The target is a bacterial peroxiredoxin C-terminal domain-containing protein: MALPKGKTVTLTGIVIPADWNDRQEVIVAALATADEKEYRICMTKKGKELLSALQREVEATGVLDQDEKGRNVITVRRYIVK

The starting antibody Fv, numbered sequentially along each chain, is: VH: QVQLQESGPGLVKPSETLSLTCTVSGFSLTNQILHWVRQAPGKGLEWLGVILPKNLKYYNTPFTSRLTISVDTSKNQFSLKLSSVTAADTAVYYCARLDDEDHIHWGQGTLVTVSS VL: EIVLTQSPDFQSVTPKEKVTITCRASQSVVKALHWYQQKPDQSPKLLIKHASTLESGIPSRFSGSGSGTDFTLTINSLEAEDAATYYCQQDYQLPLTFGQGTKLEIK

Folding the sequences together gives this model.
């Protein structure tokens, strides 16, 4: 079931790379949840912190949106590394 | 009270290394997100790079070969070194901190002029 | 990299008029778009975060709108102290990028 856009949600998953630059540096992270969905993380303060937590399980709370390609995007407000 | 203050030489000769220090008071630099941004006279803002927690660093593409950003947490100092400077590197340089509410707190800026 | 294009580059405006500045992103930034004001010899000052959220202490004549690729900053009744250069900035992804700026001057 699709999560509501523009609403605050809490998601648990593994922080994974989502995009890279030409130097193979990770420039966007995503949260991969157990139901095999990916949520791209906006590179706000909390999103940038999660670039330092790749491959860790986190519980993230934030605002859910979608981009024009229908990809799930989360703007993280807070998180707990498990 | 949180304060950021840039300091540096003001004048640098072409081909030399520009070195700047941002001195921070009112918070610890441990696990902070800290940016360098510059602005050439009469021009727009240009992002140079960032340090993230666990000393993870990202540099803007034009600067990857010349730019080094570092933090010394024991001195609460955030530093920039830019090698092989030319007149195009003349700018006001700002250090900035991104807080938990996504506010960027800017230093006052320091002008660096690259000239013979 | 995400390019932000502002319009206009420059505008001479009369006090009390409504002013609109636009920012177009080369790809969607969802709502990760922020507006800064910079007066001569000063550091940039945040006005609007997340496309439409007014920063604390900023006058209510400033507002922001948009999502995705097209964003607008509006000054509803321009005041003399609003003469400044305005920048949009995205933090959807690294590298962070700024628009080229819009300079407002008072007639």
């Amino acid at each position: 079931m699709a999560l509501p856009k523009g609403k605050t949600v809490t998601l648990t998953g593994i922080v994974i790379p989502a995009d890279w630059n030409d130097r193979q540096e990770v420039i966007v992270a995503a949260l991969a949840t157990a139901d095999e969905k990916e949520y791209r993380i906006c590179m706000t303060k909390k999103g940038k912190e999660l670039l330092s937590a790749l491959q860790r399980e986190v519980e993230a709370t934030g605002v859910l949106d979608q981009d024009e390609k229908g990809r799930n995007v989360i703007t993280v407000r807070r998180y707990i590394v498990k | 009270q949180v304060q950021l203050q840039e300091s540096g030489p003001g004048l640098v000769k072409p081909s030399e290394t520009l070195s700047l220090t941002c001195t921070v008071s009112g918070f610890s630099l441990t696990n902070q997100i800290l940016h360098w941004v510059r602005q050439a006279p009469g021009k727009g803002l240009e992002w140079l790079g960032v340090i993230l927690p666990k000393n993870l660093k990202y540099y803007n593409t034009p600067f990857t070969s010349r730019l080094t950003i570092s933090v010394d947490t024991s001195k609460n100092q955030f530093s920039l070194k830019l090698s092989s400077v030319t007149a195009a590197d003349t700018a006001v340089y700002y250090c900035a901190r991104l807080d938990d509410e996504d506010h960027i707190h800017w230093g006052q800026g320091t002008l660096v002029t690259v000239s013979s | 990299e995400i390019v932000l294009t502002q319009s206009p580059d420059f505008q001479s405006v009369t006090p009390k008029e409504k002013v609109t500045i636009t920012c177009r992103a080369s790809q969607s930034v969802v709502k990760a778009l922020h507006w800064y004001q910079q007066k001569p010899d000063q550091s940039p000052k945040l006005l609007i975060k997340h496309a439409s959220t007014l920063e604390s202490g900023i006058p209510s004549r400033f507002s922001g709108s948009g999502s995705g690729t097209d964003f607008t900053l509006t000054i509803n009744s321009l005041e003399a102290e609003d003469a400044a250069t305005y920048y949009c900035q995205q933090d959807y992804q690294l590298p962070l990028t700024f628009g080229q700026g819009t300079k407002l001057e008072i007639k």

All structures and binding effects described here are computed predictions, not measurements.

VL Tyr92 hydrogen-bonds to target Arg40 and the Met43 backbone, and rests against Cys42 and Val73. Is predicted binding enhanced by VL Tyr92Trp? No, it is essentially unaltered, so we keep the starting design. Tryptophan lies against target Arg40 and Val73 without those hydrogen bonds, its larger surface perhaps compensating.

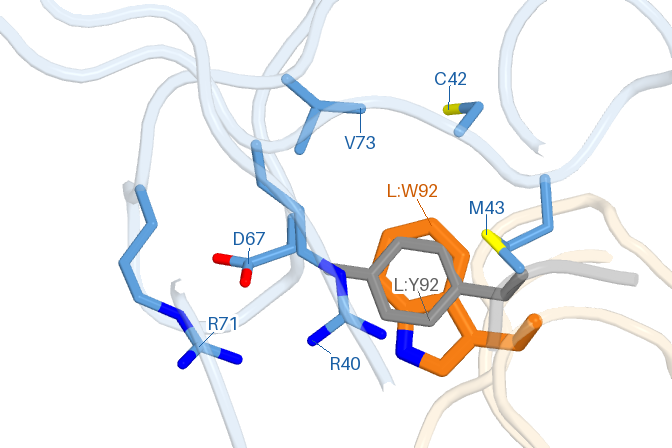
VL Tyr92Trp, with the old side chain gray, the new one orange, and target residues including Arg40 and Val73 blue. These views use one predicted model apiece and draw its polar contacts as dashes; the text goes by what most predictions agree on, which may be fewer bonds.

VL Asp91 touches target Met43 and Thr44, pairing backbones with Met43. Does VL Asp91Trp reduce predicted affinity? Yes, it does. Tryptophan keeps those contacts and adds target Cys42, but VL Leu96 loses target Lys48, so the bulk may disturb neighboring packing.

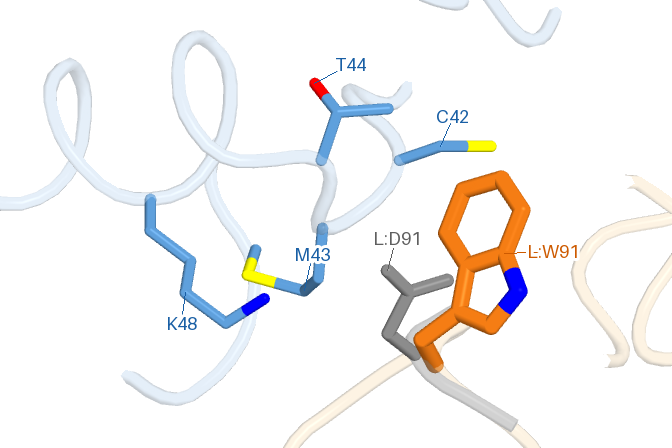
VL Asp91Trp beside target Cys42, Met43, Thr44 and Lys48.

VL Val30 sits against target Asp65, Asp67 and Val73. Can you tell me whether VL Val30Leu improves affinity? Yes, predicted affinity improves, and this mutant becomes the running best. Leucine meets the same residues, perhaps filling the space better. Nearby, VL Tyr92 loses its bond to target Arg40, while VL Asp91 now forms a salt bridge with target Lys48.

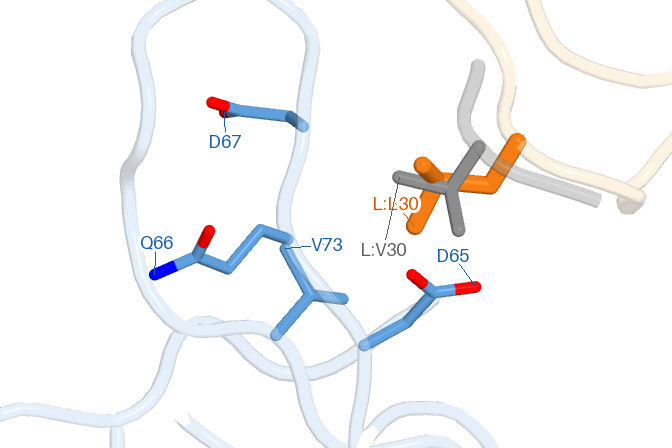
VL Val30Leu beside target Asp65, Asp67 and Val73.

Is binding enhanced by VL Asp91Leu, which replaces that partner of target Lys48? No, predicted binding is greatly diminished. Leucine only grazes target Met43, Thr44 and Lys48, probably leaving the lysine without a countercharge.

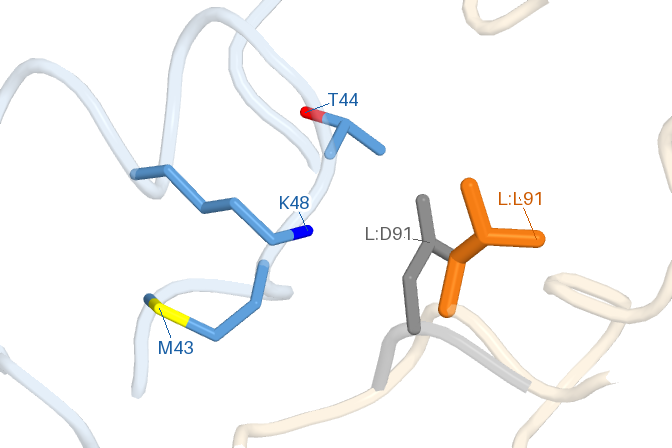
VL Asp91Leu beside target Met43, Thr44 and Lys48.

Now combine VL Asp91Leu, at the same salt bridge, with VL Leu30Val, beside target Asp65, Asp67 and Val73. Does the pair reduce predicted affinity? Yes, it does. Valine keeps those neighbors, and VL Leu91 pairs backbones with target Met43, but nothing appears to replace the lost charge.

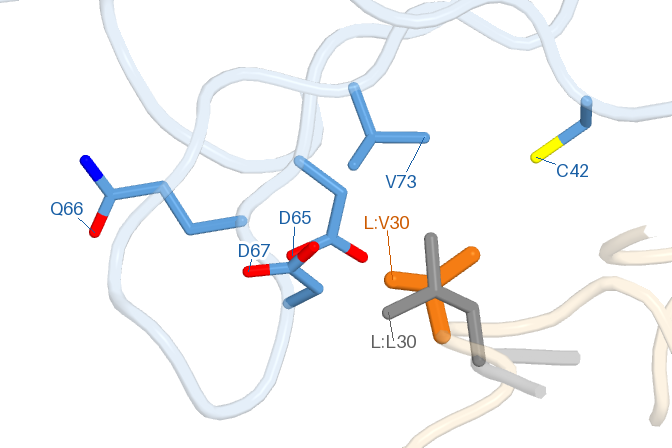
VL Leu30Val beside target Cys42, Asp65, Asp67 and Val73.

VH Leu98 leans on target Lys45, and VL Leu30 still meets target Asp65, Asp67 and Val73. Would you say VH Leu98Asp with VL Leu30Val improves affinity? Yes, computed affinity improves, and both mutations enter the running best. VH Asp98 keeps the Lys45 contact and takes over the salt bridge to target Lys48 from VL Asp91. Since VL Val30 is restored, only VH Asp98 separates this mutant from the start, so its charge likely explains the gain.

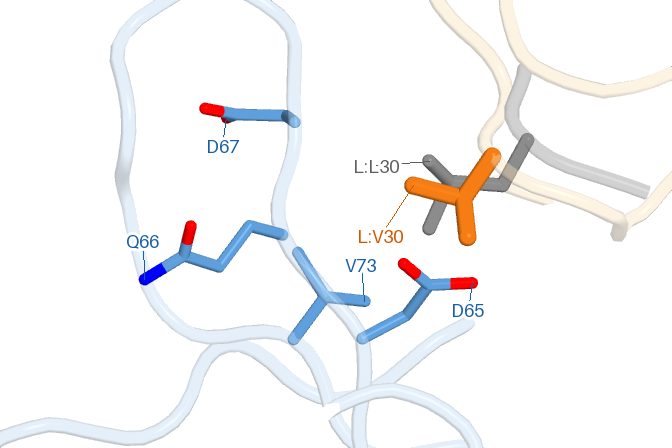
VL Leu30Val beside target Asp65, Gln66, Asp67 and Val73.

VL Asp91 again touches target Met43 and Thr44, with a backbone bond to Met43. Is modelled binding enhanced by VL Asp91Asn? No, it hardly changes, and aspartate stays. Asparagine makes the same contacts, suggesting that a charge here is now dispensable.

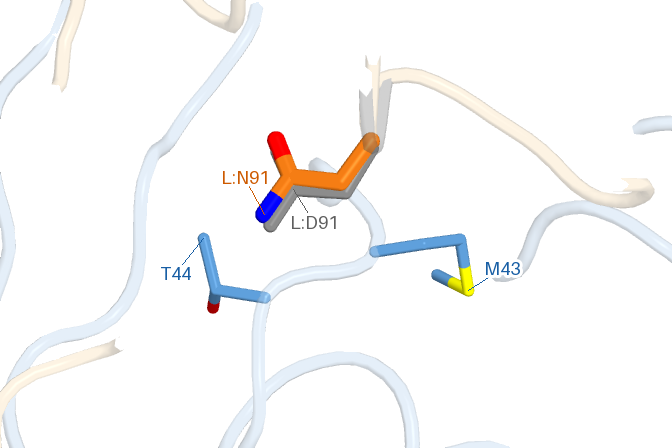
VL Asp91Asn beside target Met43 and Thr44.

VH Asp98 engages target Lys45 and Lys48, while VL His50 just brushes target Thr44 and Thr75. Does VH Asp98Gln with VL His50Asp reduce predicted affinity? Yes, sharply. The antibody docks differently, with the glutamine hydrogen-bonding to target Lys45 and Glu49 and VL Asp50 finding no stable partner. Losing the salt bridge is a plausible cause, though neither mutation is tested alone.

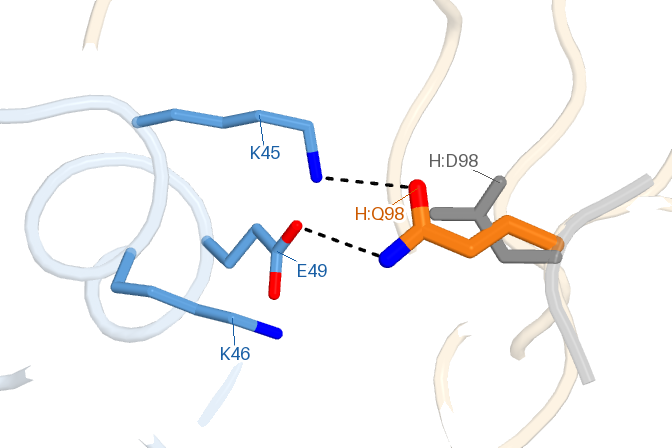
VH Asp98Gln near target Lys45, Lys46 and Glu49, with the old binder laid onto the new pose.

VH Asp100 forms salt bridges with target Lys45 and Lys46, close to the like-charged Glu49; VL Tyr92 has its original contacts around target Arg40 and Met43. Can anyone tell me whether VH Asp100Trp with VL Tyr92Trp improves affinity? No, predicted affinity drops steeply. The modelling yields no reliable placement from which to read contacts. VL Tyr92Trp was tolerated earlier, so suspicion falls on the lost aspartate, without proof.

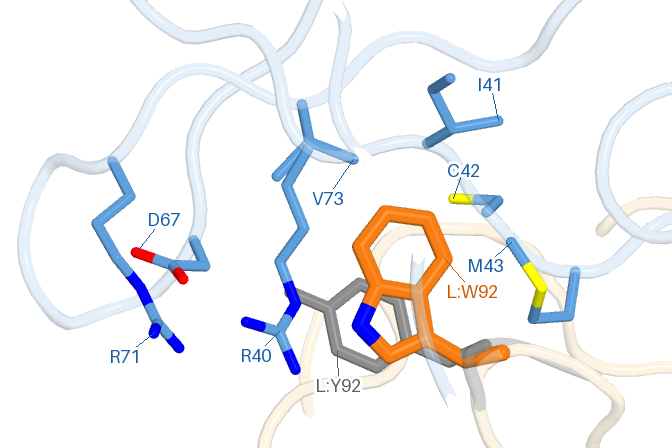
VL Tyr92Trp near target Arg40, Met43 and Val73, with the mutant laid onto the earlier design's pose.

VH Tyr59 hydrogen-bonds through its backbone to target Arg23. Is predicted binding enhanced by VH Tyr59Arg? No, it is about the same, and tyrosine stays. Arginine keeps the bond, presumably because it needs no particular side chain.

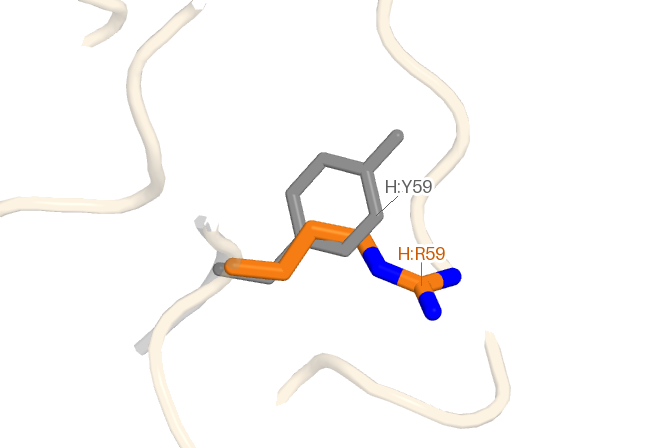
VH Tyr59Arg, with no target residue close enough to draw.

VH Asp99 skims target Lys45, and VL Leu94 rests on target Ile27. Does VH Asp99Ile with VL Leu94Tyr reduce computed affinity? Yes, it does. In an altered pose, the isoleucine has no lasting contact and the tyrosine lies against target Lys45 and Lys48. Either the lost charge or the larger ring could be responsible.

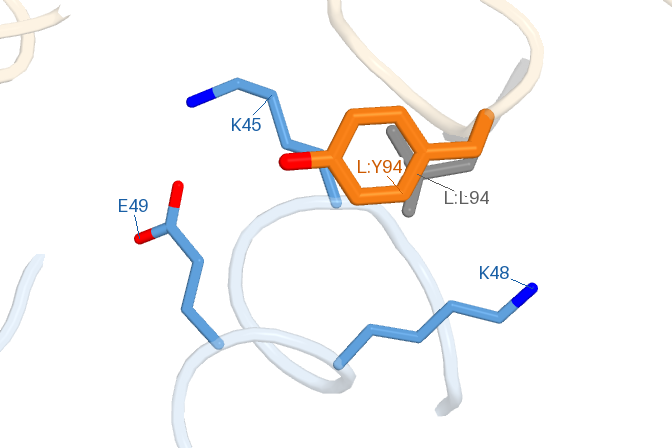
VL Leu94Tyr near target Lys45, Lys48 and Glu49, with the old binder laid onto the new pose.

VL Asp91 still touches target Met43 and Thr44. Could you tell me whether VL Asp91Leu improves affinity in this background? Yes, predicted affinity improves greatly, making this the running best. Leucine keeps the backbone bond to target Met43. VH His35 now meets target Lys48, VL His50 meets target Thr44, and VL Leu94 pairs backbones with target Ile27, while VH Asp100 parts from target Lys46 and Glu49. Why the reversal? Probably because VH Asp98 now satisfies the charge of Lys48, so removing a second acid nearby lets the interface settle. Asparagine brought no such gain, which suggests that leucine's shape or hydrophobicity matters too.

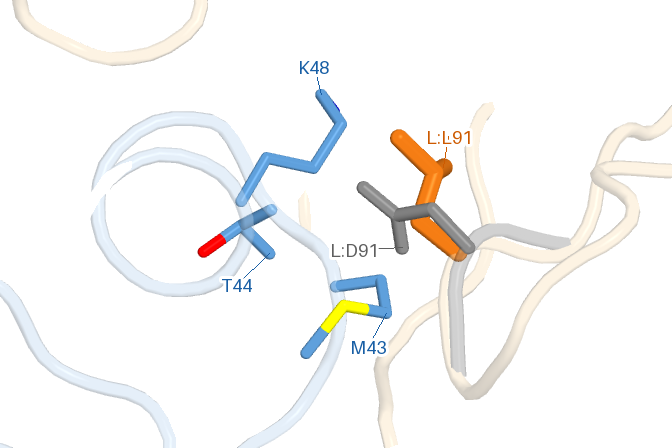
VL Asp91Leu beside target Met43, Thr44 and Lys48.

VL Leu96 now scarcely reaches target Met43 and Lys48. Is predicted binding enhanced by VL Leu96Gln? No, it is essentially unaltered, so leucine stays. Glutamine hydrogen-bonds to Lys48 and the Met43 backbone, but those bonds may only repay the cost of shedding water.

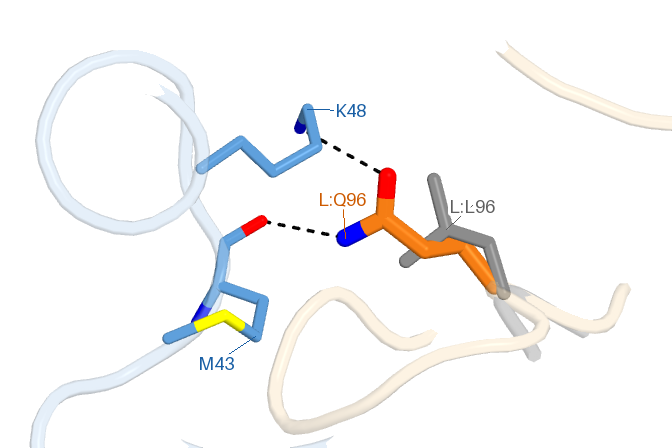
VL Leu96Gln beside target Met43 and Lys48.

VH Leu56 lies against target Leu51. Does VH Leu56Phe reduce modelled affinity? No, it leaves it about as it is, and the running best stands. The ring only brushes target Leu51 and Ser52, while VH Tyr58 trades target Val26 and Leu51 for Asn21 and Ile27, apparently an even exchange.

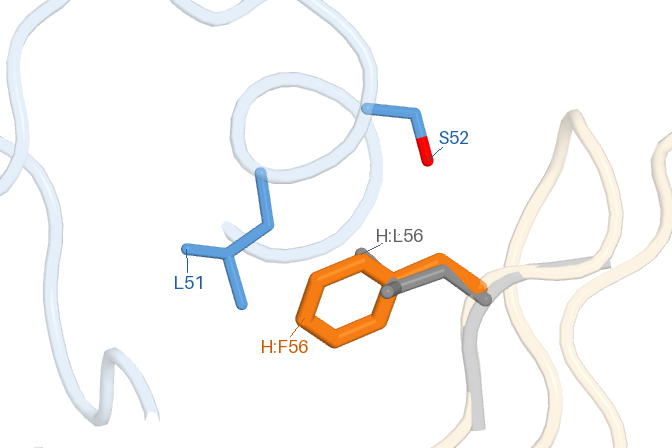
VH Leu56Phe beside target Leu51 and Ser52.

VL Leu91 pairs backbones with target Met43, and VL Gln93 lightly touches target Asp19, Ile27, Val28 and Met43. Would you say VL Leu91Asn with VL Gln93Asn improves affinity? No, predicted affinity falls sharply. VL Asn91 keeps the backbone bond and VL Asn93 hydrogen-bonds to target Arg40, but VL Tyr92 loses its own bond to Met43. Giving up leucine is the likely cost, although the second mutation may contribute.

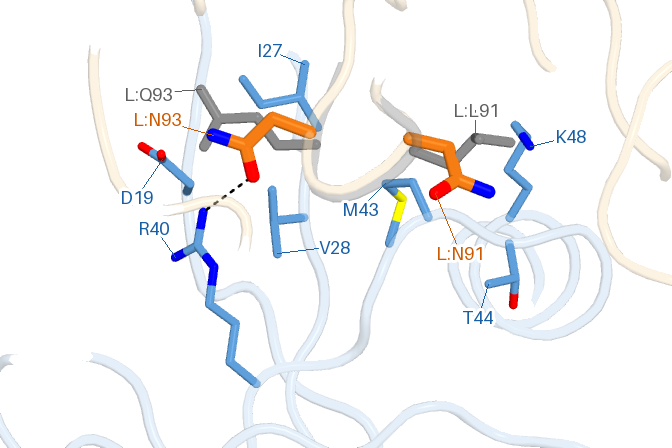
VL Leu91Asn and VL Gln93Asn among target residues including Ile27, Arg40 and Met43.

VH Asp102 hydrogen-bonds to the backbone of target Lys45. Is predicted binding enhanced by VH Asp102Tyr? No, it is greatly diminished. Tyrosine loses that bond and lies against target Thr44, while VL His50 shifts from Thr44 to target Thr75. A small carboxylate probably suits this spot at the start of a helix better than a bulky ring.

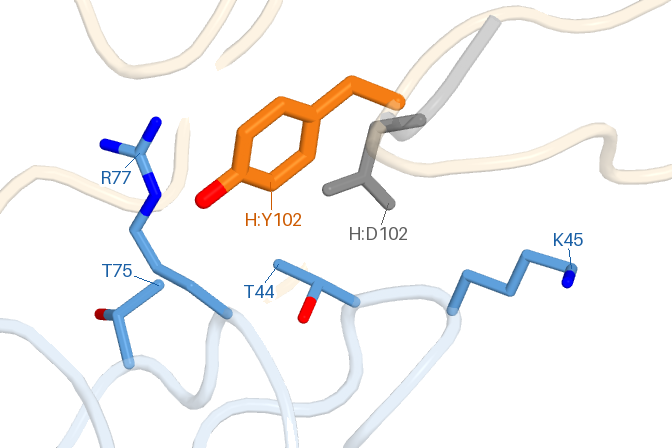
VH Asp102Tyr beside target Thr44, Lys45, Thr75 and Arg77.

The overall best carries VH Leu98Asp and VL Asp91Leu, and is predicted to bind far better than the start: VH: QVQLQESGPGLVKPSETLSLTCTVSGFSLTNQILHWVRQAPGKGLEWLGVILPKNLKYYNTPFTSRLTISVDTSKNQFSLKLSSVTAADTAVYYCARDDDEDHIHWGQGTLVTVSS VL: EIVLTQSPDFQSVTPKEKVTITCRASQSVVKALHWYQQKPDQSPKLLIKHASTLESGIPSRFSGSGSGTDFTLTINSLEAEDAATYYCQQLYQLPLTFGQGTKLEIK

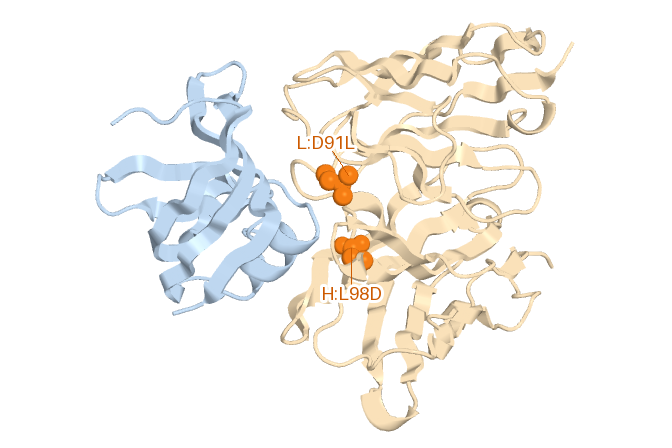
The final complex, with the target pale blue, the binder pale orange, and the side chains from VH Leu98Asp and VL Asp91Leu as orange spheres.

So what does this target want from a binder? The predictions favor small acidic side chains facing its lysine-rich helix: VH Asp98 for target Lys48, VH Asp102 for the Lys45 backbone and, less certainly, VH Asp100 for the Lys45 side chain. They favor leucine at VL 91, but only with VH Asp98 in place. Around this core, VL Leu91 and Tyr92 pair backbones with target Met43, VL Leu94 meets target Ile27, and VH Leu52, Leu56 and Tyr58 cover target Leu51.

The predictions argue against leaving target Lys48 without an acidic partner, and against the bulky aromatics tried at VL 91 and VH 102. Larger rings at VL 92 or VH 56, and extra hydrogen bonds from VL 96, are tolerated but bring no expected gain.